Scientist: What is the target, and where is the site?

Colleague: It is a PRC-barrel domain-containing protein from unclassified Candidatus Rokubacteria, possibly just one domain of it. The site spans strands and neighboring loops. Structures and outcomes here are computed, so any change in binding is a prediction rather than a measurement.

Scientist: The target sequence is: MMVVDSGDTVVGNVTGFTFDGSQRVLPAVVLERNGQRVGLLVHPDRFEGSGPSLAYESLDCTGQAWLNGPFVTLILPGTIEGPGQTVYIPDLSATPGLVTAQSLLQMGRCFTFQFDVSPAVPALPLVDLDTVFTPPFRLK

The binder, a nanobody numbered sequentially along its chain, starts as: EVQLVESGGGVVQPGGSLRLSCVASRIAVRLLLMAWYRQTPGNQRDWLATIPNNGKTEYADSVKGRFTVSRDNAKNTVYLQMNSLRPEDTALYYCRDELYNYWGQGTLVTVSS

In silico complex, binder last:
Amino acid sequence: MMVVDSGDTVVGNVTGFTFDGSQRVLPAVVLERNGQRVGLLVHPDRFEGSGPSLAYESLDCTGQAWLNGPFVTLILPGTIEGPGQTVYIPDLSATPGLVTAQSLLQMGRCFTFQFDVSPAVPALPLVDLDTVFTPPFRLK
Amino acid sequence: EVQLVESGGGVVQPGGSLRLSCVASRIAVRLLLMAWYRQTPGNQRDWLATIPNNGKTEYADSVKGRFTVSRDNAKNTVYLQMNSLRPEDTALYYCRDELYNYWGQGTLVTVSS
Repeated sequence: MMVVDSGDTVVGNVTGFTFDGSQRVLPAVVLERNGQRVGLLVHPDRFEGSGPSLAYESLDCTGQAWLNGPFVTLILPGTIEGPGQTVYIPDLSATPGLVTAQSLLQMGRCFTFQFDVSPAVPALPLVDLDTVFTPPFRLK
Repeated sequence: EVQLVESGGGVVQPGGSLRLSCVASRIAVRLLLMAWYRQTPGNQRDWLATIPNNGKTEYADSVKGRFTVSRDNAKNTVYLQMNSLRPEDTALYYCRDELYNYWGQGTLVTVSS
């Protein structure tokens, strides 16, 4: 069983299903891209990330984005943000540290408050999913 | 796996009060960025408040002065104290950890006469 886009392009094999609070069952897939394996949830018209929110040292969710651990190397929890559905993954080559953030980007909304991220690494953009896939998505 | 479990929802008359609890497992709440959201049928989840691990608690304008978030690290619990409840506060209430993106299952609050 796999998820495909509107043109029958394979997104990935279904690894499970999750139940959301609105009685929907969403397929979970592993996307393989540039040697990375990323876990994602698939809605009929979009993707949903399973990773941490993007944290920023700026007040307005601009500049270097940071991700909070723990970090896993087999299947990365992807964070999806932005109008093109950009997938972000942790920079596993970086030494994790403490970042005092001033803003948090979540579900397209920027929240401004101070918080600590530890262990933090830089967030790396992996792929813009809208450049690769076209909804609607379906099981095949 | 981190789990968040909400409790304390119920039926209350307008003007009444409830205190919701969110108990975390497998990670200390003092390390988390805990938030409260609510959702009515057919709508997106609305942010209500966030208690940061090292900053001031922040509230949505719609609940300022009526709702208070607090944290009890010894019980690994975050609370939402809701006062002066109105029928429009009827919703499913969720706690969330913003850093690791964990959600609770929700607890239902109904405000009706």

How do they meet?

Colleague: The target's strands offer hydrophobic L104, F111, F113 and F115, plus polar N68, Q106 and D116, beside a loop running from G49 to S53. The nanobody engages them with its three binding loops, CDR1 to CDR3, and framework residues Y37 and W47.

Scientist: The first round makes R96M, Y100L and N101L in CDR3. The old residues hydrogen-bond to the target's Q106, N68 and G51 backbone, respectively. What happens?

Colleague: The modelled interface deteriorates, and no reliable pose emerges. These hydrophobic side chains cannot supply those hydrogen bonds, which probably matters. The start remains the running best, the design each round builds on until something beats it.

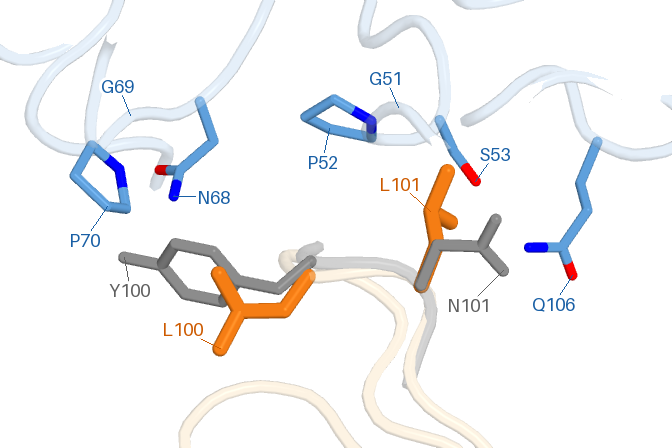
N101L and Y100L are overlaid on the earlier pose near target G51 and N68, with old side chains gray, new ones orange and target residues blue. Only one of the repeated predictions is pictured each time, with dashes for its possible hydrogen bonds; the description keeps to bonds found in a majority of the models.

Scientist: What about T50L, P52T and N101I? In CDR2, T50 rests on target F113 and P52 grazes target F113 to F115, while N101 bonds to target G51.

Colleague: It deteriorates sharply. The binder cannot be placed confidently, so the cause is uncertain, though N101's hydrogen-bonding amide is again removed.

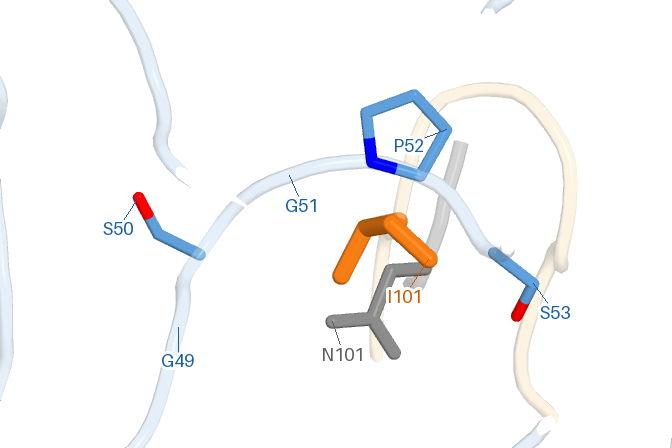
N101I is shown beside the target loop from G49 to S53.

Scientist: And E98Q alone? This CDR3 glutamate lies against target L104 and hydrogen-bonds to Q106.

Colleague: The modelled interface improves, making this the running best. Glutamine keeps both contacts and adds backbone hydrogen bonds to target S53 and Q106. Binder L99 and N101 also bond to S53, and N54 to target Q114, though L99 leaves target F115. A neutral amide is probably easier to bury beside hydrophobic residues than a charge.

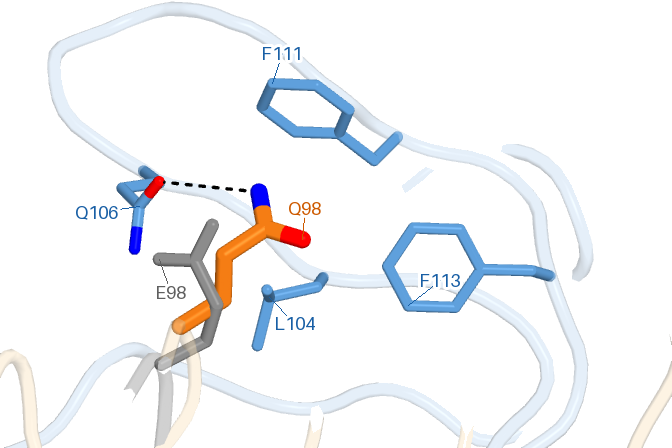
E98Q is shown with target L104, Q106, F111 and F113.

Scientist: Suppose Q98E comes with L99F. Q98 has those contacts, and L99 touches target N68 and pairs backbones with S53.

Colleague: A large deterioration follows. F99 reaches target F115, but the backbone bonds at both positions go, as do packing on target L104 and Y100's bond to N68. The restored charge probably contributes, and the ring may add strain.

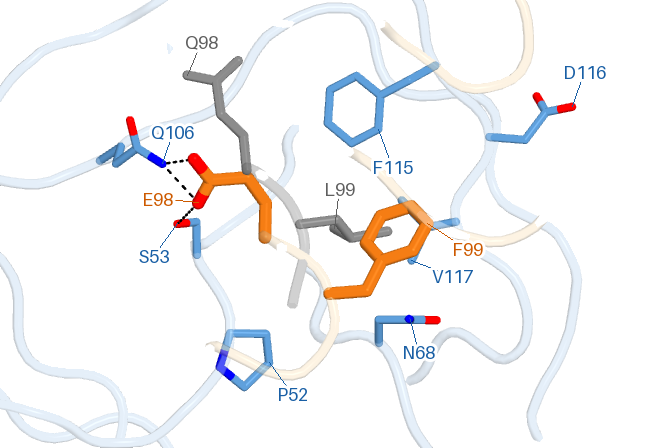
Q98E and L99F are shown near target S53, N68, Q106 and F115.

Scientist: What of N53D and N54S in CDR2? Both asparagines hydrogen-bond to target D116.

Colleague: The modelled interface deteriorates greatly, leaving no trustworthy pose. An aspartate beside target D116 could be repelled, but the two replacements cannot be separated.

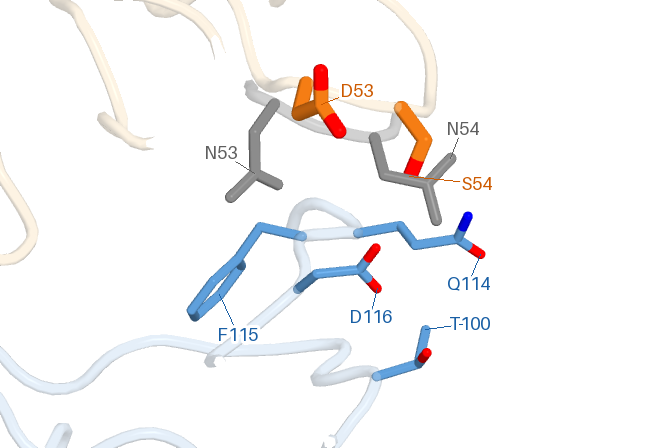
N53D and N54S are overlaid on the earlier pose near target Q114, F115 and D116.

Scientist: Take L33F, K56R and Y100N. L33, in CDR1, sits on target F113 and F115, K56 in CDR2 has no steady partner, and Y100 bonds to and leans on target N68.

Colleague: It deteriorates markedly. F33 and N100 keep those partners, but the pose shifts, and binder N53 and N54 lose hydrogen bonds. Extra bulk at 33 may displace the binder.

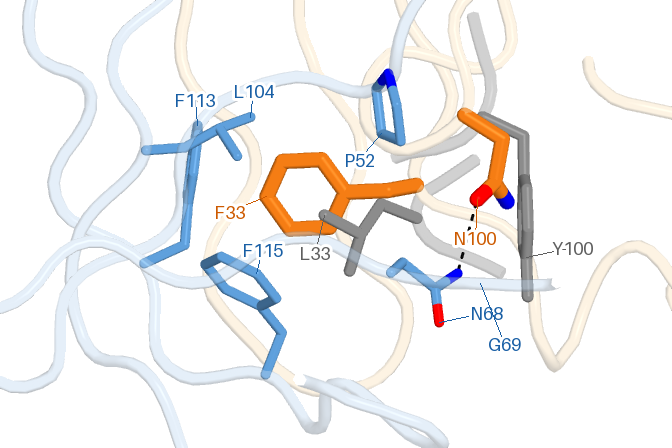
L33F and Y100N are shown with target N68, F113 and F115.

Scientist: How about L32Y, R96N and Y100N? L32 in CDR1 has no stable contact, while R96 and Y100 bond to and lie against target Q106 and N68, respectively.

Colleague: The modelled interface improves greatly, and all three are carried forward. The asparagines keep both bonds, Y32 finds no steady partner, and framework Y37 and W103 now meet target M107. A shorter, uncharged residue at 96 may let the framework settle closer, though nothing isolates it. The previous round shares Y100N and the same lost CDR2 bonds, so neither alone readily explains that setback.

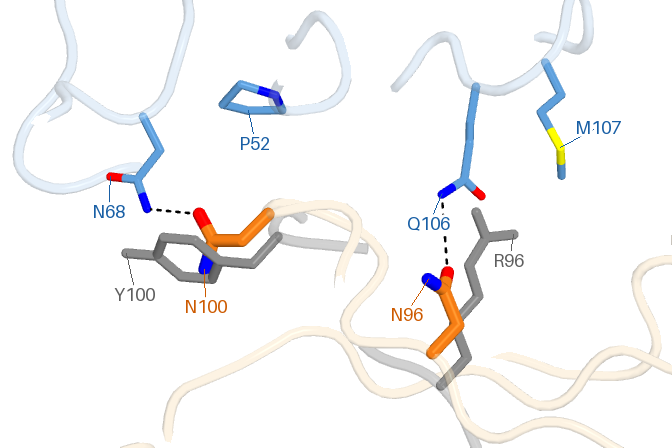
R96N and Y100N are shown near target N68, Q106 and M107.

Scientist: And N53A with Q98L? N53 now only brushes target F115, while Q98 touches target L104 and bonds to S53 and Q106.

Colleague: The modelled interface holds about level, so neither is kept. L98 retains the backbone bonds and adds target F111, and binder N101 bonds to Q106. These gains may offset the lost side-chain bond.

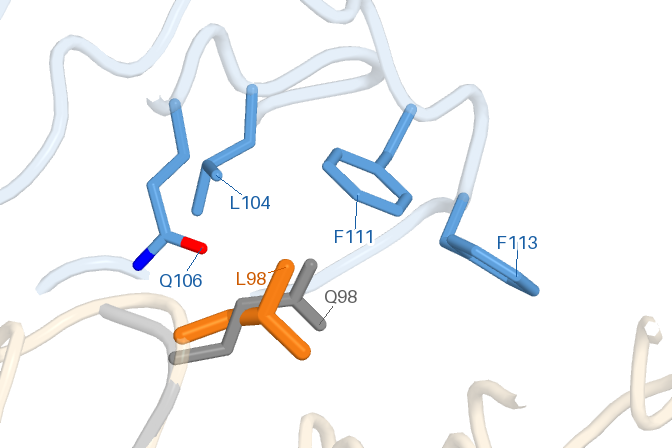
Q98L is shown among target L104, Q106, F111 and F113.

Scientist: What do L33K and P52F do? L33 covers target F113 and F115, and the binder's P52 just reaches F113.

Colleague: They bring a steep deterioration, with no dependable pose. Burying lysine's charge against the rings is probably costly, and phenylalanine may distort CDR2.

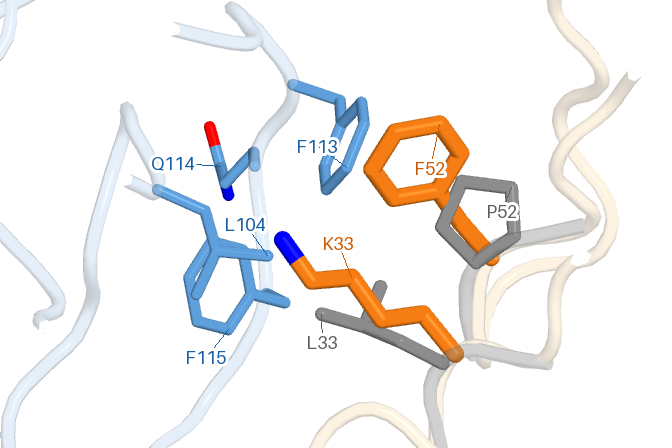
L33K and P52F are overlaid on the earlier pose beside target L104, F113 and F115.

Scientist: Consider Y32R, E58A and Q98F. Y32 lacks a steady partner, E58 in CDR2 rests on target F113, and Q98 engages target S53, L104 and Q106.

Colleague: The modelled interface deteriorates. F98 adds target F111 and F113 but lacks the side-chain bond to Q106, and binder positions 50 and 58 lose F113. The new packing may not repay those losses.

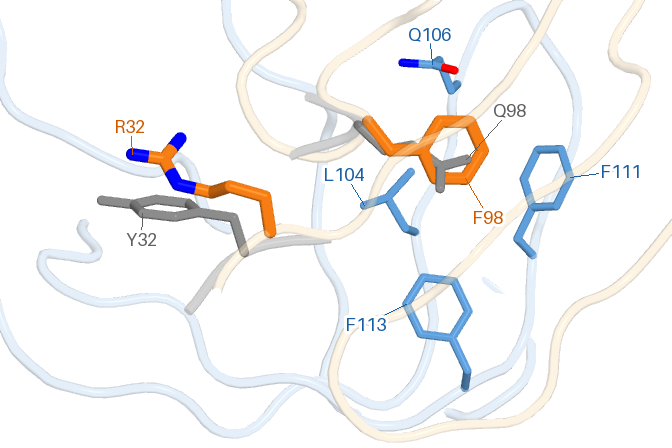
Q98F and Y32R are shown with target L104, Q106, F111 and F113.

Scientist: What about N54D and Q98R? N54 skims target Q114, and Q98 has the same partners as before.

Colleague: It deteriorates severely. Yet R98 keeps glutamine's contacts and adds target F111, while framework R45 forms a salt bridge with target E48. The contacts don't explain this, though burying a charge at 98 might.

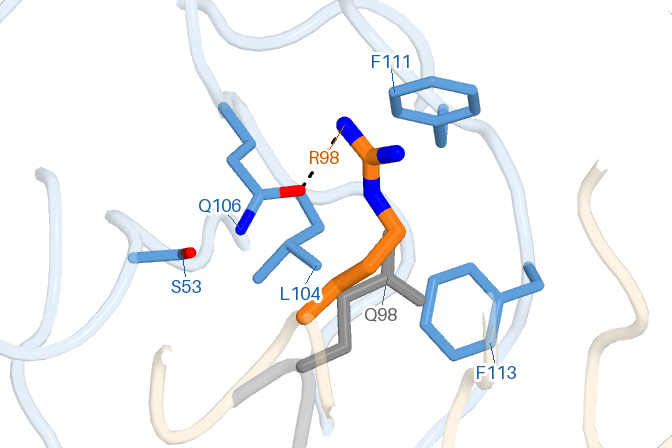
Q98R is shown near target S53, L104, Q106 and F111.

Scientist: And L33Y, T50I and P52R? All three old residues touch target F113, the proline only lightly, and L33 also meets F115.

Colleague: The deterioration is large. Y33 keeps both rings and R52 lies against F113, but I50 loses it. Larger side chains may fit this patch poorly.

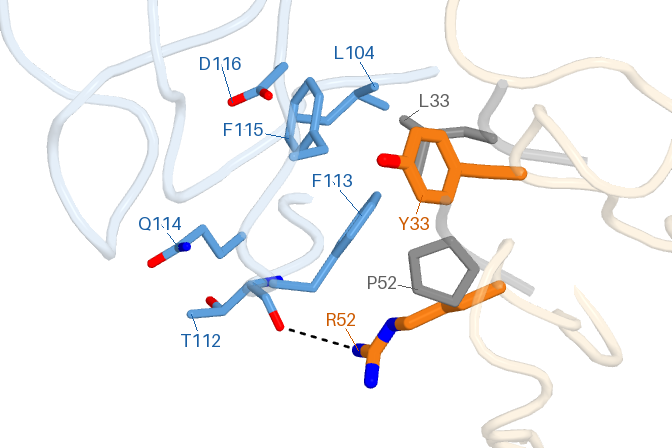
L33Y and P52R are shown beside target F113, Q114 and F115.

Scientist: How do T50K and N53Y fare? T50 sits against target F113, and N53 grazes target F115.

Colleague: The modelled interface deteriorates sharply despite added contacts. K50 touches target F111 and F113, while Y53 meets F115 and bonds to the Q114 backbone. Lysine's charge among aromatic rings may outweigh those gains.

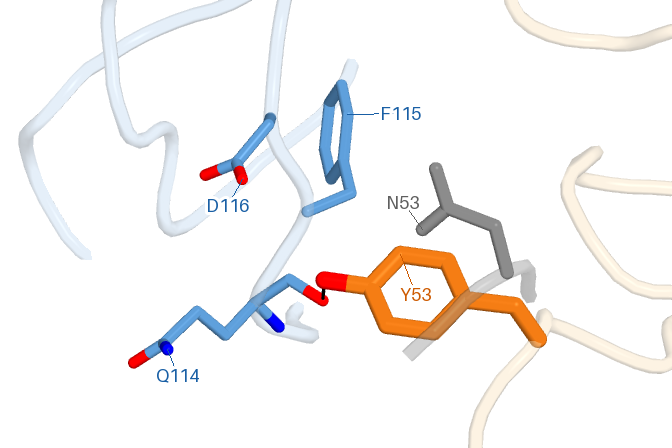
N53Y is shown with target Q114, F115 and D116.

Scientist: What about V29S in CDR1 with K56R? Neither old residue has a lasting target contact.

Colleague: The modelled interface improves, and both join the running best. S29 makes no steady contact and R56 only brushes target F113. However, binder Y32 now rests on target F115 and D116, and N101 bonds to Q106. The benefit may be indirect, perhaps through a resettled CDR1.

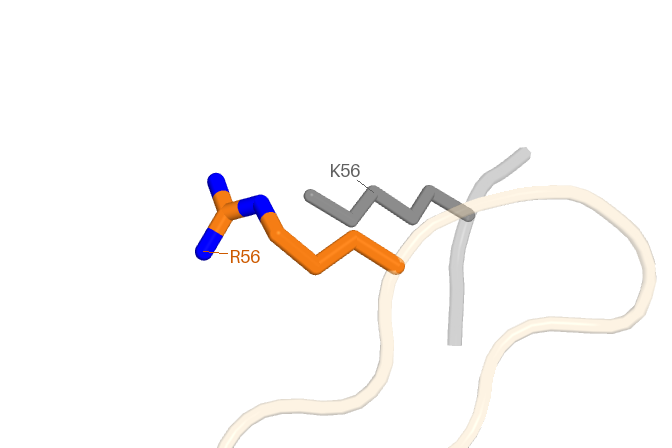
K56R is shown with no target residue close enough to draw.

Scientist: Take Y32N, L33F and E58G. Y32 has those new contacts, L33 touches target F113 and F115, and E58 touches F113.

Colleague: Here it deteriorates. F33 adds target L104, but binder L99 loses it, N32 scarcely reaches D116, and G58 has no steady partner. Thinner cover over the target's rings is a plausible cause.

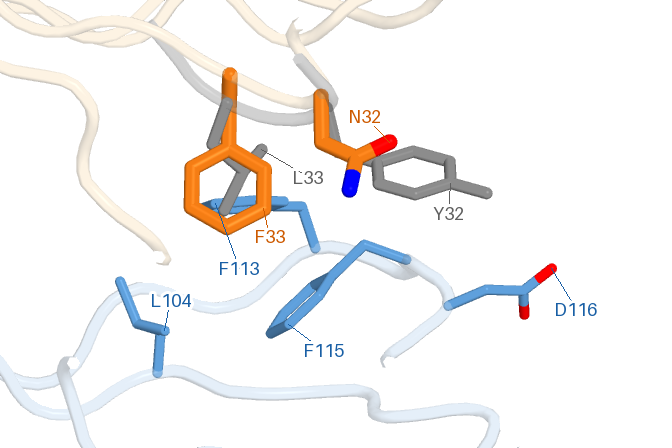
L33F and Y32N are shown near target L104, F113, F115 and D116.

Scientist: And Q98K, L99I and N100D? Q98 engages target S53, L104 and Q106, L99 meets S53, N68, L104 and F115, and N100 bonds to N68.

Colleague: The modelled interface deteriorates heavily. These positions lose target L104 and N68, and binder Y32 and L33 come off F115. Two new charges and a differently branched side chain may unsettle CDR3 and its neighbors.

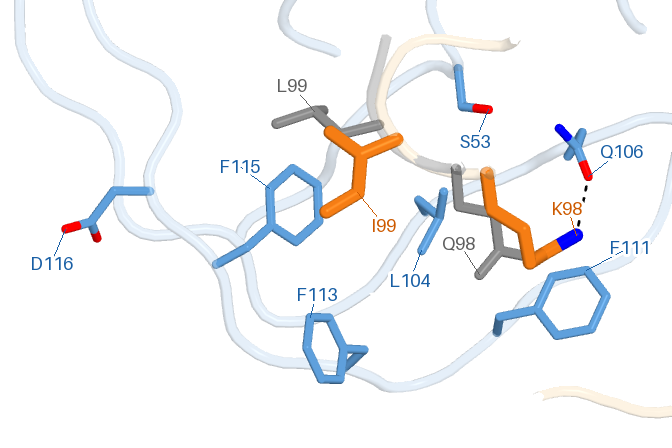
Q98K and L99I are shown with target S53, L104, Q106 and F115.

Scientist: What does R56Y do alone? The arginine lightly touches target F113.

Colleague: The modelled interface is essentially unchanged, and R56 stays. Tyrosine makes the same faint contact, suggesting a tolerant position at the rim.

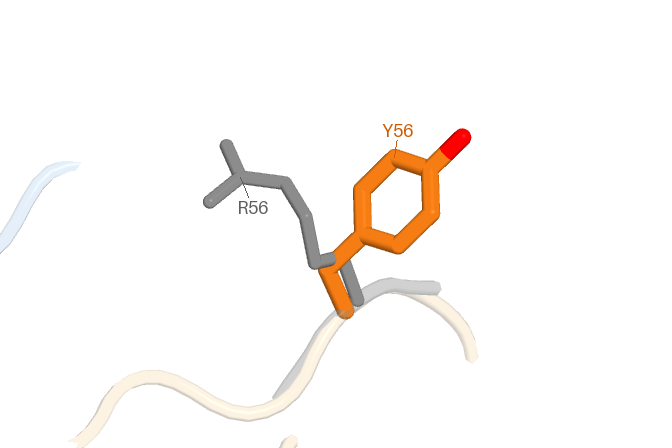
R56Y is shown without target residues, none being near enough to draw.

Scientist: And S29V with Q98E? S29 has no steady partner, while Q98 touches target L104 and bonds to S53 and Q106.

Colleague: It deteriorates greatly. E98 keeps the backbone bonds and reaches target F111, but loses L104 and the side-chain bond to Q106. Binder Y32 leaves target F115 and D116, and L99 leaves L104. This fits a charge penalty at 98 and a possible supporting role for S29.

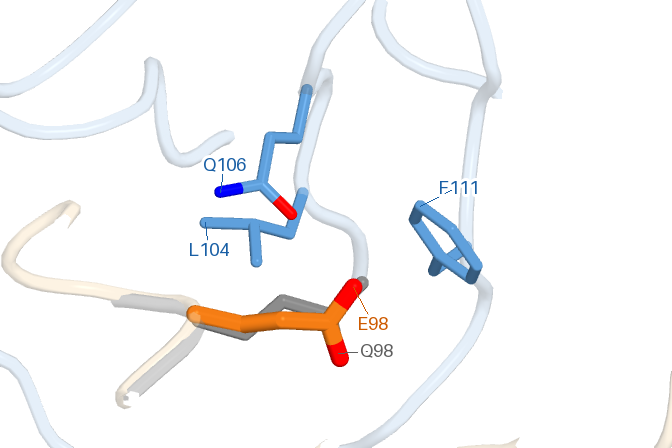
Q98E is shown beside target L104, Q106 and F111.

Scientist: Which design is best overall?

Colleague: The one carrying V29S, L32Y, K56R, R96N, E98Q and Y100N. Its modelled interface improves greatly on the start and is predicted with confidence. Its sequence is: EVQLVESGGGVVQPGGSLRLSCVASRIASRLYLMAWYRQTPGNQRDWLATIPNNGRTEYADSVKGRFTVSRDNAKNTVYLQMNSLRPEDTALYYCNDQLNNYWGQGTLVTVSS

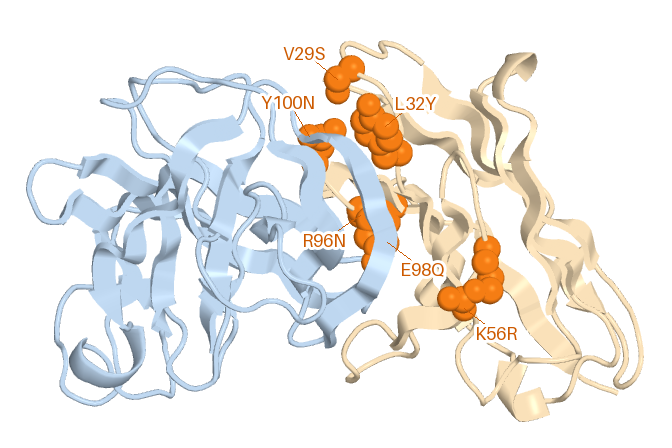
The whole final complex is shown with the target pale blue, the binder pale orange and side chains that differ from the start as orange spheres.

Scientist: So what does this target want from a binder?

Colleague: The predictions favor neutral hydrogen-bonding side chains in CDR3: N96 and Q98 for target Q106, N100 for target N68, and N101 for target G51 and Q106. Leucine also seems tolerated at 98. Binder L99 pairs backbones with target S53 and rests on L104 and F115.

They also favor close cover of the hydrophobic surface, with aromatic Y32 and medium-sized L33 on target F115, and L33, small T50, P52 and the longer E58 around target F113. Framework aromatics complete it, W47 on target F111, and Y37 and W103 on target M107.

They disfavor charge at binder position 98. Less certainly, because those replacements come in groups, they also disfavor rings or lysine at 33, larger residues at 50 and 52, trimming 58, and hydrophobic residues at 101. Extra contacts alone do not ensure better predicted binding.